The starting design was an 82-residue minibinder that laid its strands and a loop against a helix and the neighbouring strands of a matrixin from Paenibacillaceae. All structures and binding outcomes here were computed, and none was measured in an assay.

Target: MMKKKISILLTMFTLFAFLTSTNALAHEMYFTQSGSTITTLPLRWTPKNTTTGRLKVLINKQSLTGSWATYFEDARTAWHSSSVPGEFTTTTTTPVPNTYMVTTTQQYWDAMYPDGPFSETLGVTELYDTNGSAINSYATANASTKQIKGANIYLNPSPSSTTAFTYRFTMSHELGHVLALGHSHLPQYSPANTSTDPSIMSYDYFGLGLSYSPQTHEVNDVKNMYGY

Starting binder: MEKIRVTLPPPKKDKSGDEVYGIILFPQNSDDDNTAKFILASFPIYKAELEKNDGEATTESDGRRFRVRLLSDDKAEVEELD

Predicted structure:
């Protein structure tokens, strides 16, 4: 009687847990949408601290110049001290970095980002898969291994008039893209950014000027995507 | 002068529709001086310029001169010139 009752209860709890997990969605960096149907590409950062199991973002910052160099440590420290299950540390050569901060030249930026919304863009994250292939579009993401070994963050060398907050937020936002987080202001799975669900992956939240630190939204997305 | 192999992402189209590679020199080997030197260099190279010169082009960025030579569709060799 006791063994039979325990078995039935365990089965019901297992089914309940399975049903609740099917509704958890995170903002993915690359997706397509057709009507209400969303198809995502499961890009995942693979470097981990083998002792703790935490995601390992190991950053070379040597190419940072100007205000980018001034404010980088604020953004990195905000991620490193957050509840996101990851470590965001710096190195030069040993151990080998997996992430490079790059203040580009004006010549590079003007050629690669000549107009439109990118003329106001301050940073771009490019991911590298386990074969060393760059991911910078849905097409290249779809053709990739989807397992990410490294990243580059390219920074506009001469952004128009901007503030310390804007530098910090941009760097913090791009570190979210290193973990393959998408933009949270897009109305697919989650509400647009508001004061009730703040997210540094939202341009609407950037406009409020409130925080550049990872929020509960980022913590939940990373835990959902990576099974923490 | 050390030659550096780089992986080329697919070229982007500029405003006129011309295909351009973004070259960013990353240190692939561990050396702090080499890392700082290579990370500081970034420049565009137009695909048409490479094709016109048998996969090779020279350019200048921030007073530094570079030779770029295609090795394949997605690999290039870069050398800084004195």
């Amino acid at each position: 009687m006791m063994k039979k009752k325990i078995s039935i209860l365990l089965t019901m709890f297992t089914l309940f847990a399975f049903l609740t997990s099917t509704n958890a969605l995170a903002h993915e960096m690359y997706f397509t949408q057709s009507g209400s149907t969303i198809t995502t590409l499961p890009l995942r950062w693979t470097p981990k601290n083998t002792t703790t199991g935490r995601l390992k973002v190991l950053i070379n910052k040597q190419s940072l110049t100007g205000s980018w160099a001034t404010y980088f440590e604020d953004a990195r420290t905000a991620w490193h001290s957050s509840s996101v299950p990851g470590e965001f540390t710096t190195t030069t050569t040993t151990p080998v970095p997996n992430t490079y901060m790059v203040t580009t030249t004006q010549q590079y930026w003007d050629a690669m980002y000549p107009d439109g919304p990118f003329s106001e863009t301050l940073g771009v994250t490019e991911l590298y898969d386990t074969n060393g292939s760059a991911i910078n579009s849905y097409a290249t993401a779809n053709a990739s291994t989807k397992q990410i070994k490294g990243a580059n963050i390219y920074l506009n060398p001469s952004p128009s008039s901007t503030t310390a907050f804007t530098y910090r937020f941009t760097m913090s936002h791009e570190l979210g893209h290193v973990l393959a987080l998408g933009h949270s202001h897009l109305p697919q799975y989650s509400p647009a950014n508001t004061s009730t669900d703040p997210s540094i992956m939202s341009y609407d939240y950037f406009g409020l000027g409130l925080s550049y630190s990872p929020q509960t939204h980022e913590v939940n997305d990373v835990k959902n995507m990576y099974g923490y | 002068m050390e030659k550096i192999r780089v992986t080329l992402p697919p070229p982007k189209k500029d405003k006129s529709g011309d295909e351009v590679y973004g070259i960013i020199l990353f240190p692939q080997n561990s050396d702090d001086d080499n890392t700082a030197k290579f990370i500081l260099a970034s420049f565009p190279i137009y695909k048409a310029e490479l094709e016109k010169n048998d996969g090779e082009a020279t350019t200048e960025s921030d007073g530094r001169r570079f030779r770029v030579r295609l090795l394949s569709d997605d690999k290039a060799e870069v050398e800084e010139l004195d």

The binder's Ile24 lay against target Tyr108 and Tyr154, Phe26 against Val102, and Pro44 against Gln107 and Ala111. Binder Ser42 hydrogen-bonded with Thr105 and leaned on Tyr108, while Lys12 rested on Met112 and bonded to its backbone. Each mutant was made from the template, the best design up to that point.

The first mutant changed binder Gly22, a strand residue grazing target Tyr108 and Met112, to Gln. In silico, this lowered affinity for the target. No reliable complex emerged, so I could only infer that there was little room for a side chain.

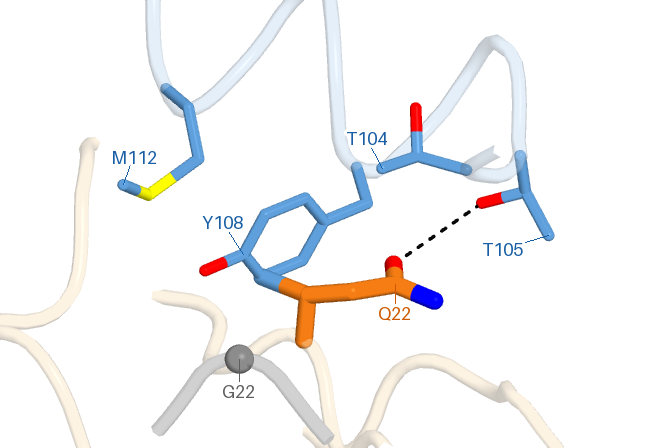
Gly22 to Gln near target Tyr108 and Met112, with the old side chain gray, the new one orange and target residues blue. Each close-up shows one of several predicted models, with close polar atoms joined by dashes; the discussion ignores those that don't recur across predictions.

The next paired Gly22 to Ala with Thr58 to Lys, at a binder position lacking steady target contact. Together they decreased predicted affinity and left the binding mode uncertain. Even a methyl group may have crowded position 22, though Lys58 could have been responsible.

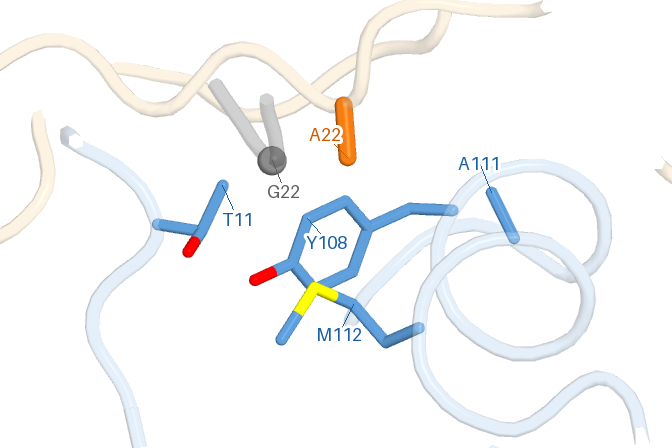
Gly22 to Ala beside target Tyr108, Ala111 and Met112.

Binder Thr35, in a loop with no lasting hold on the target, was changed to Ile. Predicted recognition was about equal to the template's, and the mutation was not kept. Ile35 reached target Lys149 and Gly150, and binder Ile39 met Val102, but the extra contact apparently added little.

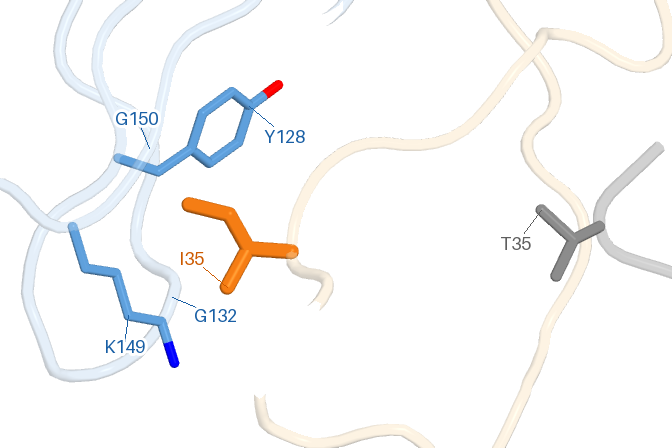
Thr35 to Ile near target Lys149 and Gly150, with the old binder laid onto the new pose.

Ile45 to Thr came with Ser61 to Ala, both in binder strands. Ile45 had no steady partner on the target, and Ser61 brushed Thr105 and Gln107. The modelled association seemed to deteriorate. Without a dependable pose, I could not tell whether the lost hydrocarbon or the lost hydroxyl mattered.

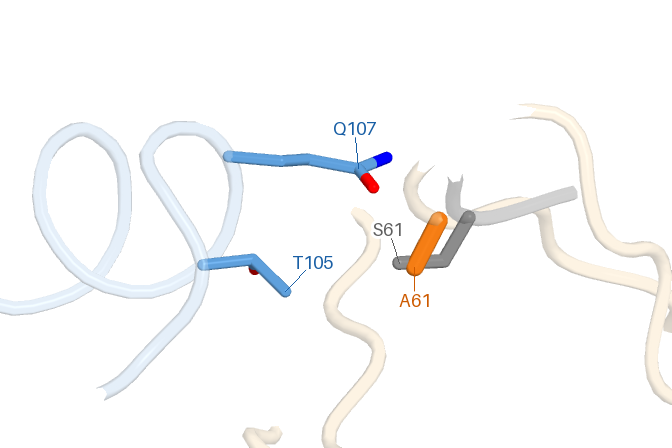
Ser61 to Ala near target Thr105 and Gln107, with the mutant laid onto the earlier pose.

Ile24 to Val was combined with Leu40 to Pro. Binder Ile24 sat against target Tyr108 and Tyr154, while Leu40, in a loop, skimmed Ser63. The pair raised computed affinity and became the template. Val24 kept both tyrosines, and Pro40 made no steady contact. Elsewhere, binder Pro9, Pro10 and Phe26 picked up Ala134, Thr140 and Tyr100 respectively, and Lys12 lost its hydrogen bond. A smaller side chain or a stiffer loop may have let the binder settle differently.

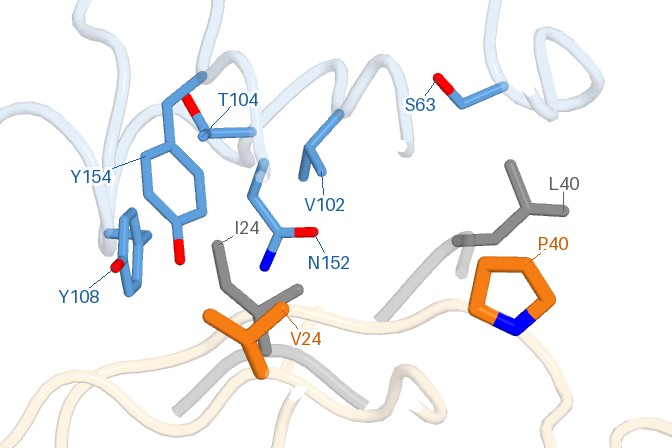
Ile24 to Val and Leu40 to Pro, with target Ser63, Tyr108 and Tyr154.

On this template, binder Gly22, still just touching Tyr108 and Met112, was changed to Trp. Predicted affinity fell sharply, and the binder could not be placed with confidence. As with Gln and Ala, the likeliest reading was that the target helix passed too close to admit a side chain.

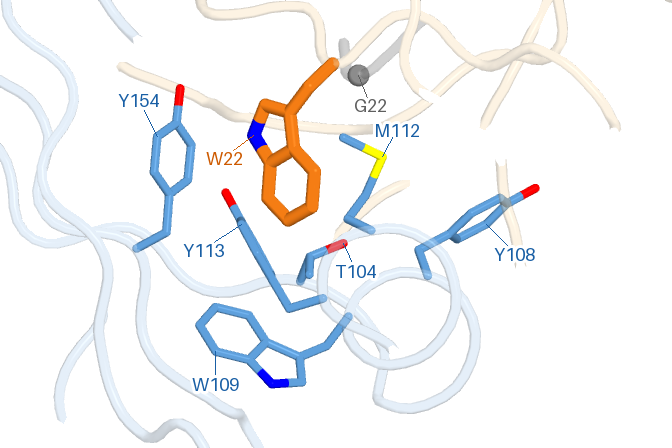
Gly22 to Trp among target Tyr108, Trp109, Met112 and Tyr113.

Binder Pro9, a loop residue resting on target Ala134, was changed to Val. Modelled recognition was far poorer than the template's, with no trustworthy pose. Since valine is similarly small and nonpolar, proline's restraint on the backbone was probably what counted.

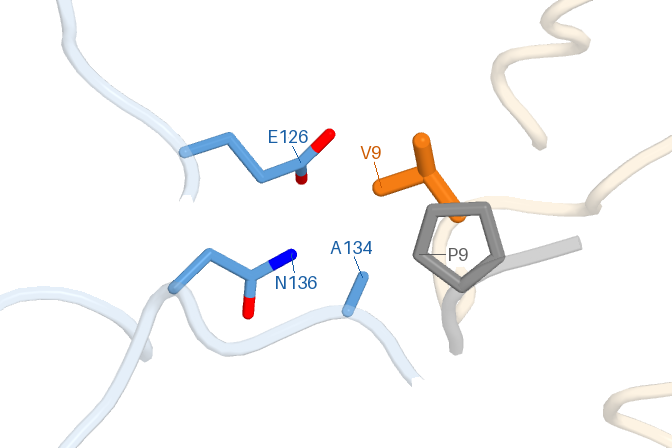
Pro9 to Val near target Glu126, Ala134 and Asn136.

Lys13 to Leu accompanied Ser42 to Val, both in binder strands. Lys13 grazed target Pro114, and Ser42 hydrogen-bonded with Thr105 while touching Tyr108. The predicted association improved greatly, and both mutations were carried forward. Leu13 still only grazed Pro114, whereas Val42 gave up the hydrogen bonds and nestled against Thr104 and Tyr108. Valine suits both a strand and an aromatic neighbour, which made it a plausible contributor, but neither mutation was tested alone.

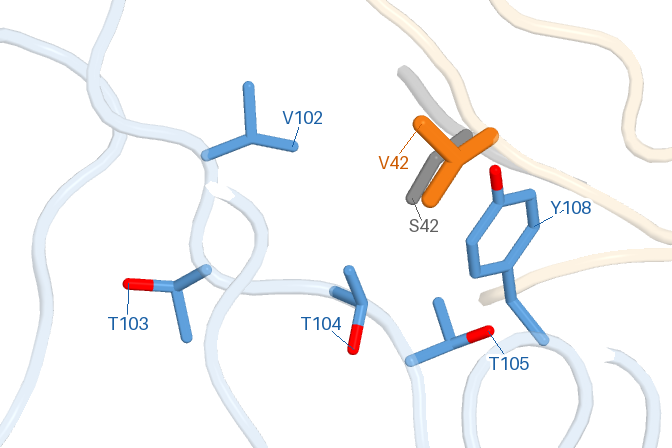
Ser42 to Val beside target Thr104, Thr105 and Tyr108.

Binder Asp33, in a loop with no steady target contact, was changed to Glu. In silico, affinity rose, and this mutant became the template. Glu33 found no partner either, although binder Ser61 gained a hydrogen bond to target Gln107. The contacts did not explain how the longer side chain helped.

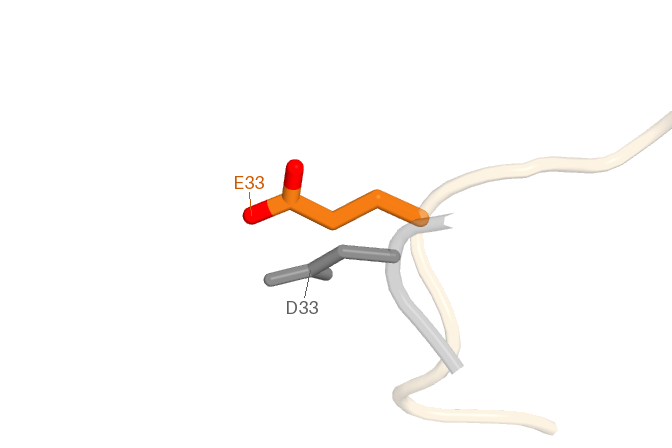
Asp33 to Glu, with no target residue close enough to draw.

Binder Gln28 was changed to Gly. From its loop, the glutamine lay against target Tyr100, Tyr128, Gly150 and Asn152 and hydrogen-bonded to the backbone of Ala151. The change greatly decreased predicted affinity. Gly28 scarcely reached Tyr100, and neighbouring Asn29 lost its hydrogen bonds to Tyr128 and Asn152, suggesting that the glutamine both filled this site and positioned the loop.

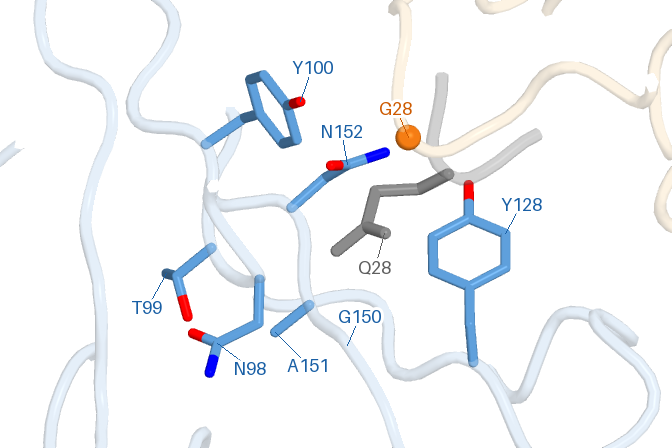
Gln28 to Gly among target Tyr100, Tyr128, Ala151 and Asn152.

Gln28 to Trp, at the same site, was paired with Ile23 to Lys, where the binder strand lightly touched target Tyr108. Computed recognition was far poorer than the template's, and no convincing complex formed. The indole may have been too bulky, or the lysine's charge may have unsettled the strand.

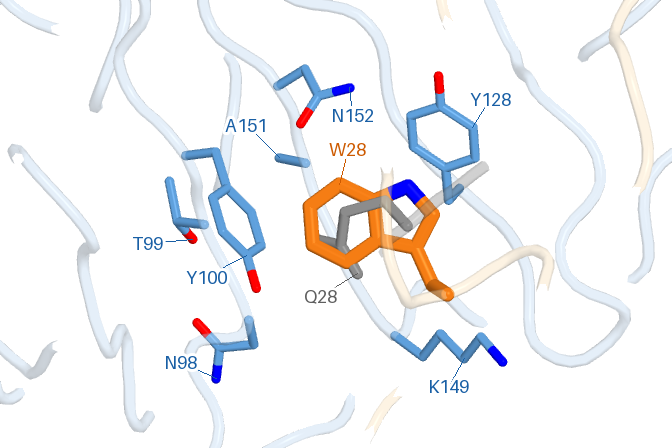
Gln28 to Trp near target Tyr100, Tyr128 and Asn152.

Gln28 to His came with Val20 to Ile, at a binder strand position lying on target Ala111 and Met112. The modelled association deteriorated markedly. His28 kept most of glutamine's neighbours but bonded to Asn152 in place of the Ala151 backbone, and Ile20 retained only Ala111. Binder Pro27 gained Val96, while Val24 lost Tyr154 and Asn29 again lost its hydrogen bonds. Filling the site was perhaps not enough without glutamine's bonding geometry, though Ile20 may have shared the blame.

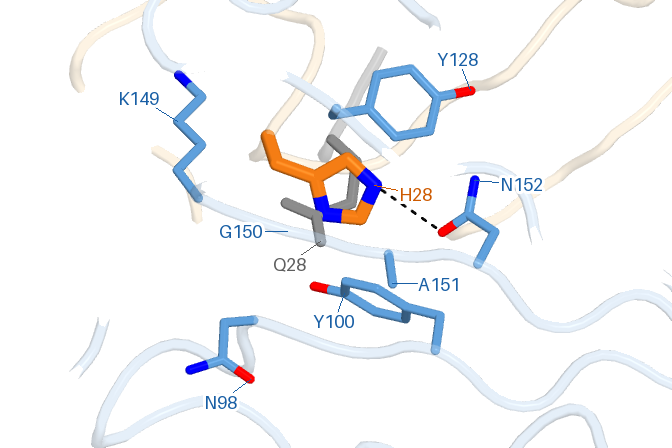
Gln28 to His among target Tyr100, Tyr128, Ala151 and Asn152.

Binder Val42, seated against target Thr104 and Tyr108, was changed to Glu. This was predicted to lower affinity. Glu42 kept both neighbours and bonded to the Thr105 backbone, and binder Thr7 and Phe26 gained contact with Ser133 and Asn152 respectively. However, Asn29 and Ser61 lost their hydrogen bonds. Taken with the earlier serine, this suggested that nonpolar fit at position 42 was worth more than bonding to Thr105.

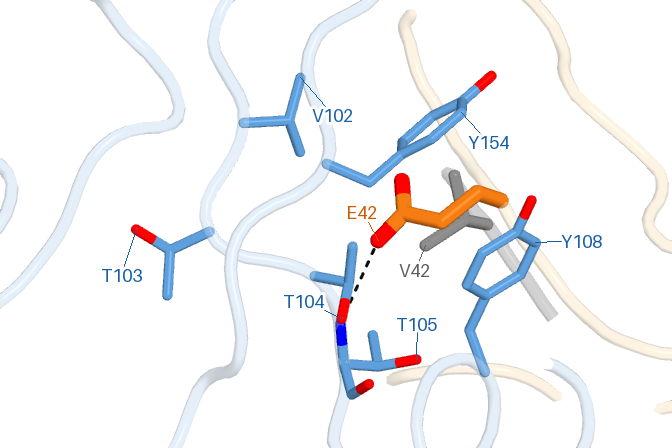
Val42 to Glu beside target Thr104, Thr105 and Tyr108.

Phe26 to Arg and Pro27 to Ile were made together. Both binder loop residues lay on target Tyr100, and Phe26 also touched Val102. Predicted affinity dropped steeply. The binder adopted a different pose, with Arg26 lacking a steady partner and Ile27 against target Gln62. Losing the rings that covered Tyr100 probably dislodged the loop, although the two effects could not be separated.

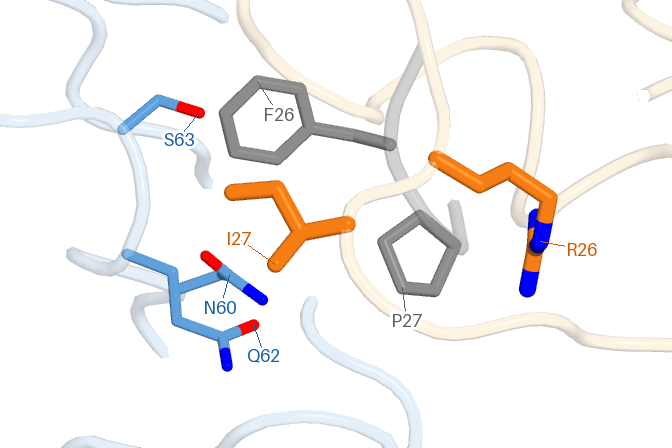
Phe26 to Arg and Pro27 to Ile near target Asn60, Gln62 and Ser63, with the old binder laid onto the new pose.

Pro27 to Ile was then paired with Ala48 to Asp. Pro27 rested on target Tyr100, while Ala48, in the binder's helix, made no steady target contact. Modelled recognition was far poorer than the template's, with no reliable pose. The shared mutation cast suspicion on losing the proline, though aspartate could also have weakened the helix.

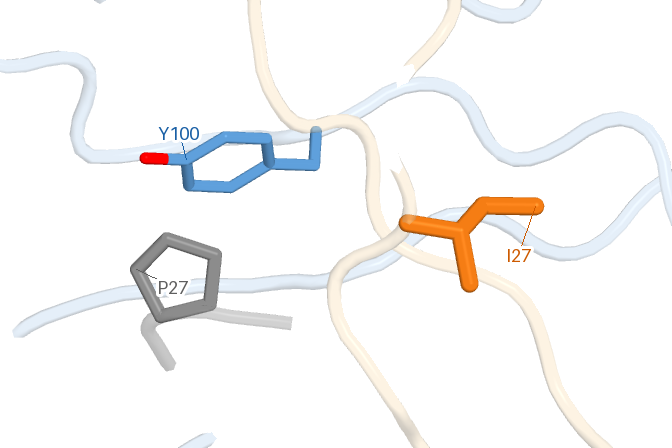
Pro27 to Ile beside target Tyr100, with the mutant laid onto the earlier pose.

The best design carried Lys13 to Leu, Ile24 to Val, Asp33 to Glu, Leu40 to Pro and Ser42 to Val, and was predicted to bind far better than the start, with a confidently modelled interface.

Final binder: MEKIRVTLPPPKLDKSGDEVYGIVLFPQNSDDENTAKFIPAVFPIYKAELEKNDGEATTESDGRRFRVRLLSDDKAEVEELD

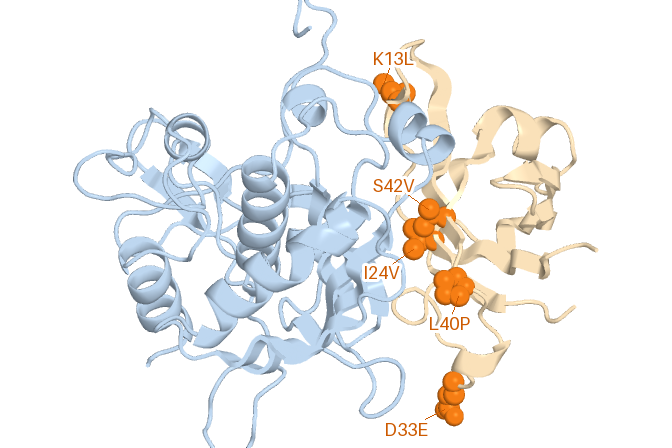
The final complex, with the target pale blue, the binder pale orange and side chains that differ from the start as orange spheres.

For this target, the predictions favoured compact nonpolar side chains along the helix bearing Tyr108, Ala111 and Met112. The binder supplied Val20, Val42 and Pro44 there, with Val24 on nearby Tyr154 and glycine at position 22. Around target Tyr100, Tyr128 and Asn152, they favoured a binder loop with rings at Phe26 and Pro27 and hydrogen-bonding amides at Gln28 and Asn29. Binder Pro9 and Pro10 extended the interface to Ala134 and Thr140, while Lys15 formed a salt bridge with Asp115 and Ser61 bonded to Gln107.

The predictions argued against adding a side chain at binder position 22, replacing Pro9 or Gln28, or putting an acid at 42. On the weaker evidence of paired mutations, they also favoured leaving Phe26 and Pro27 alone. New contacts did not by themselves improve predicted binding, and every mutant seen to lose the Asn29 hydrogen bonds fared worse.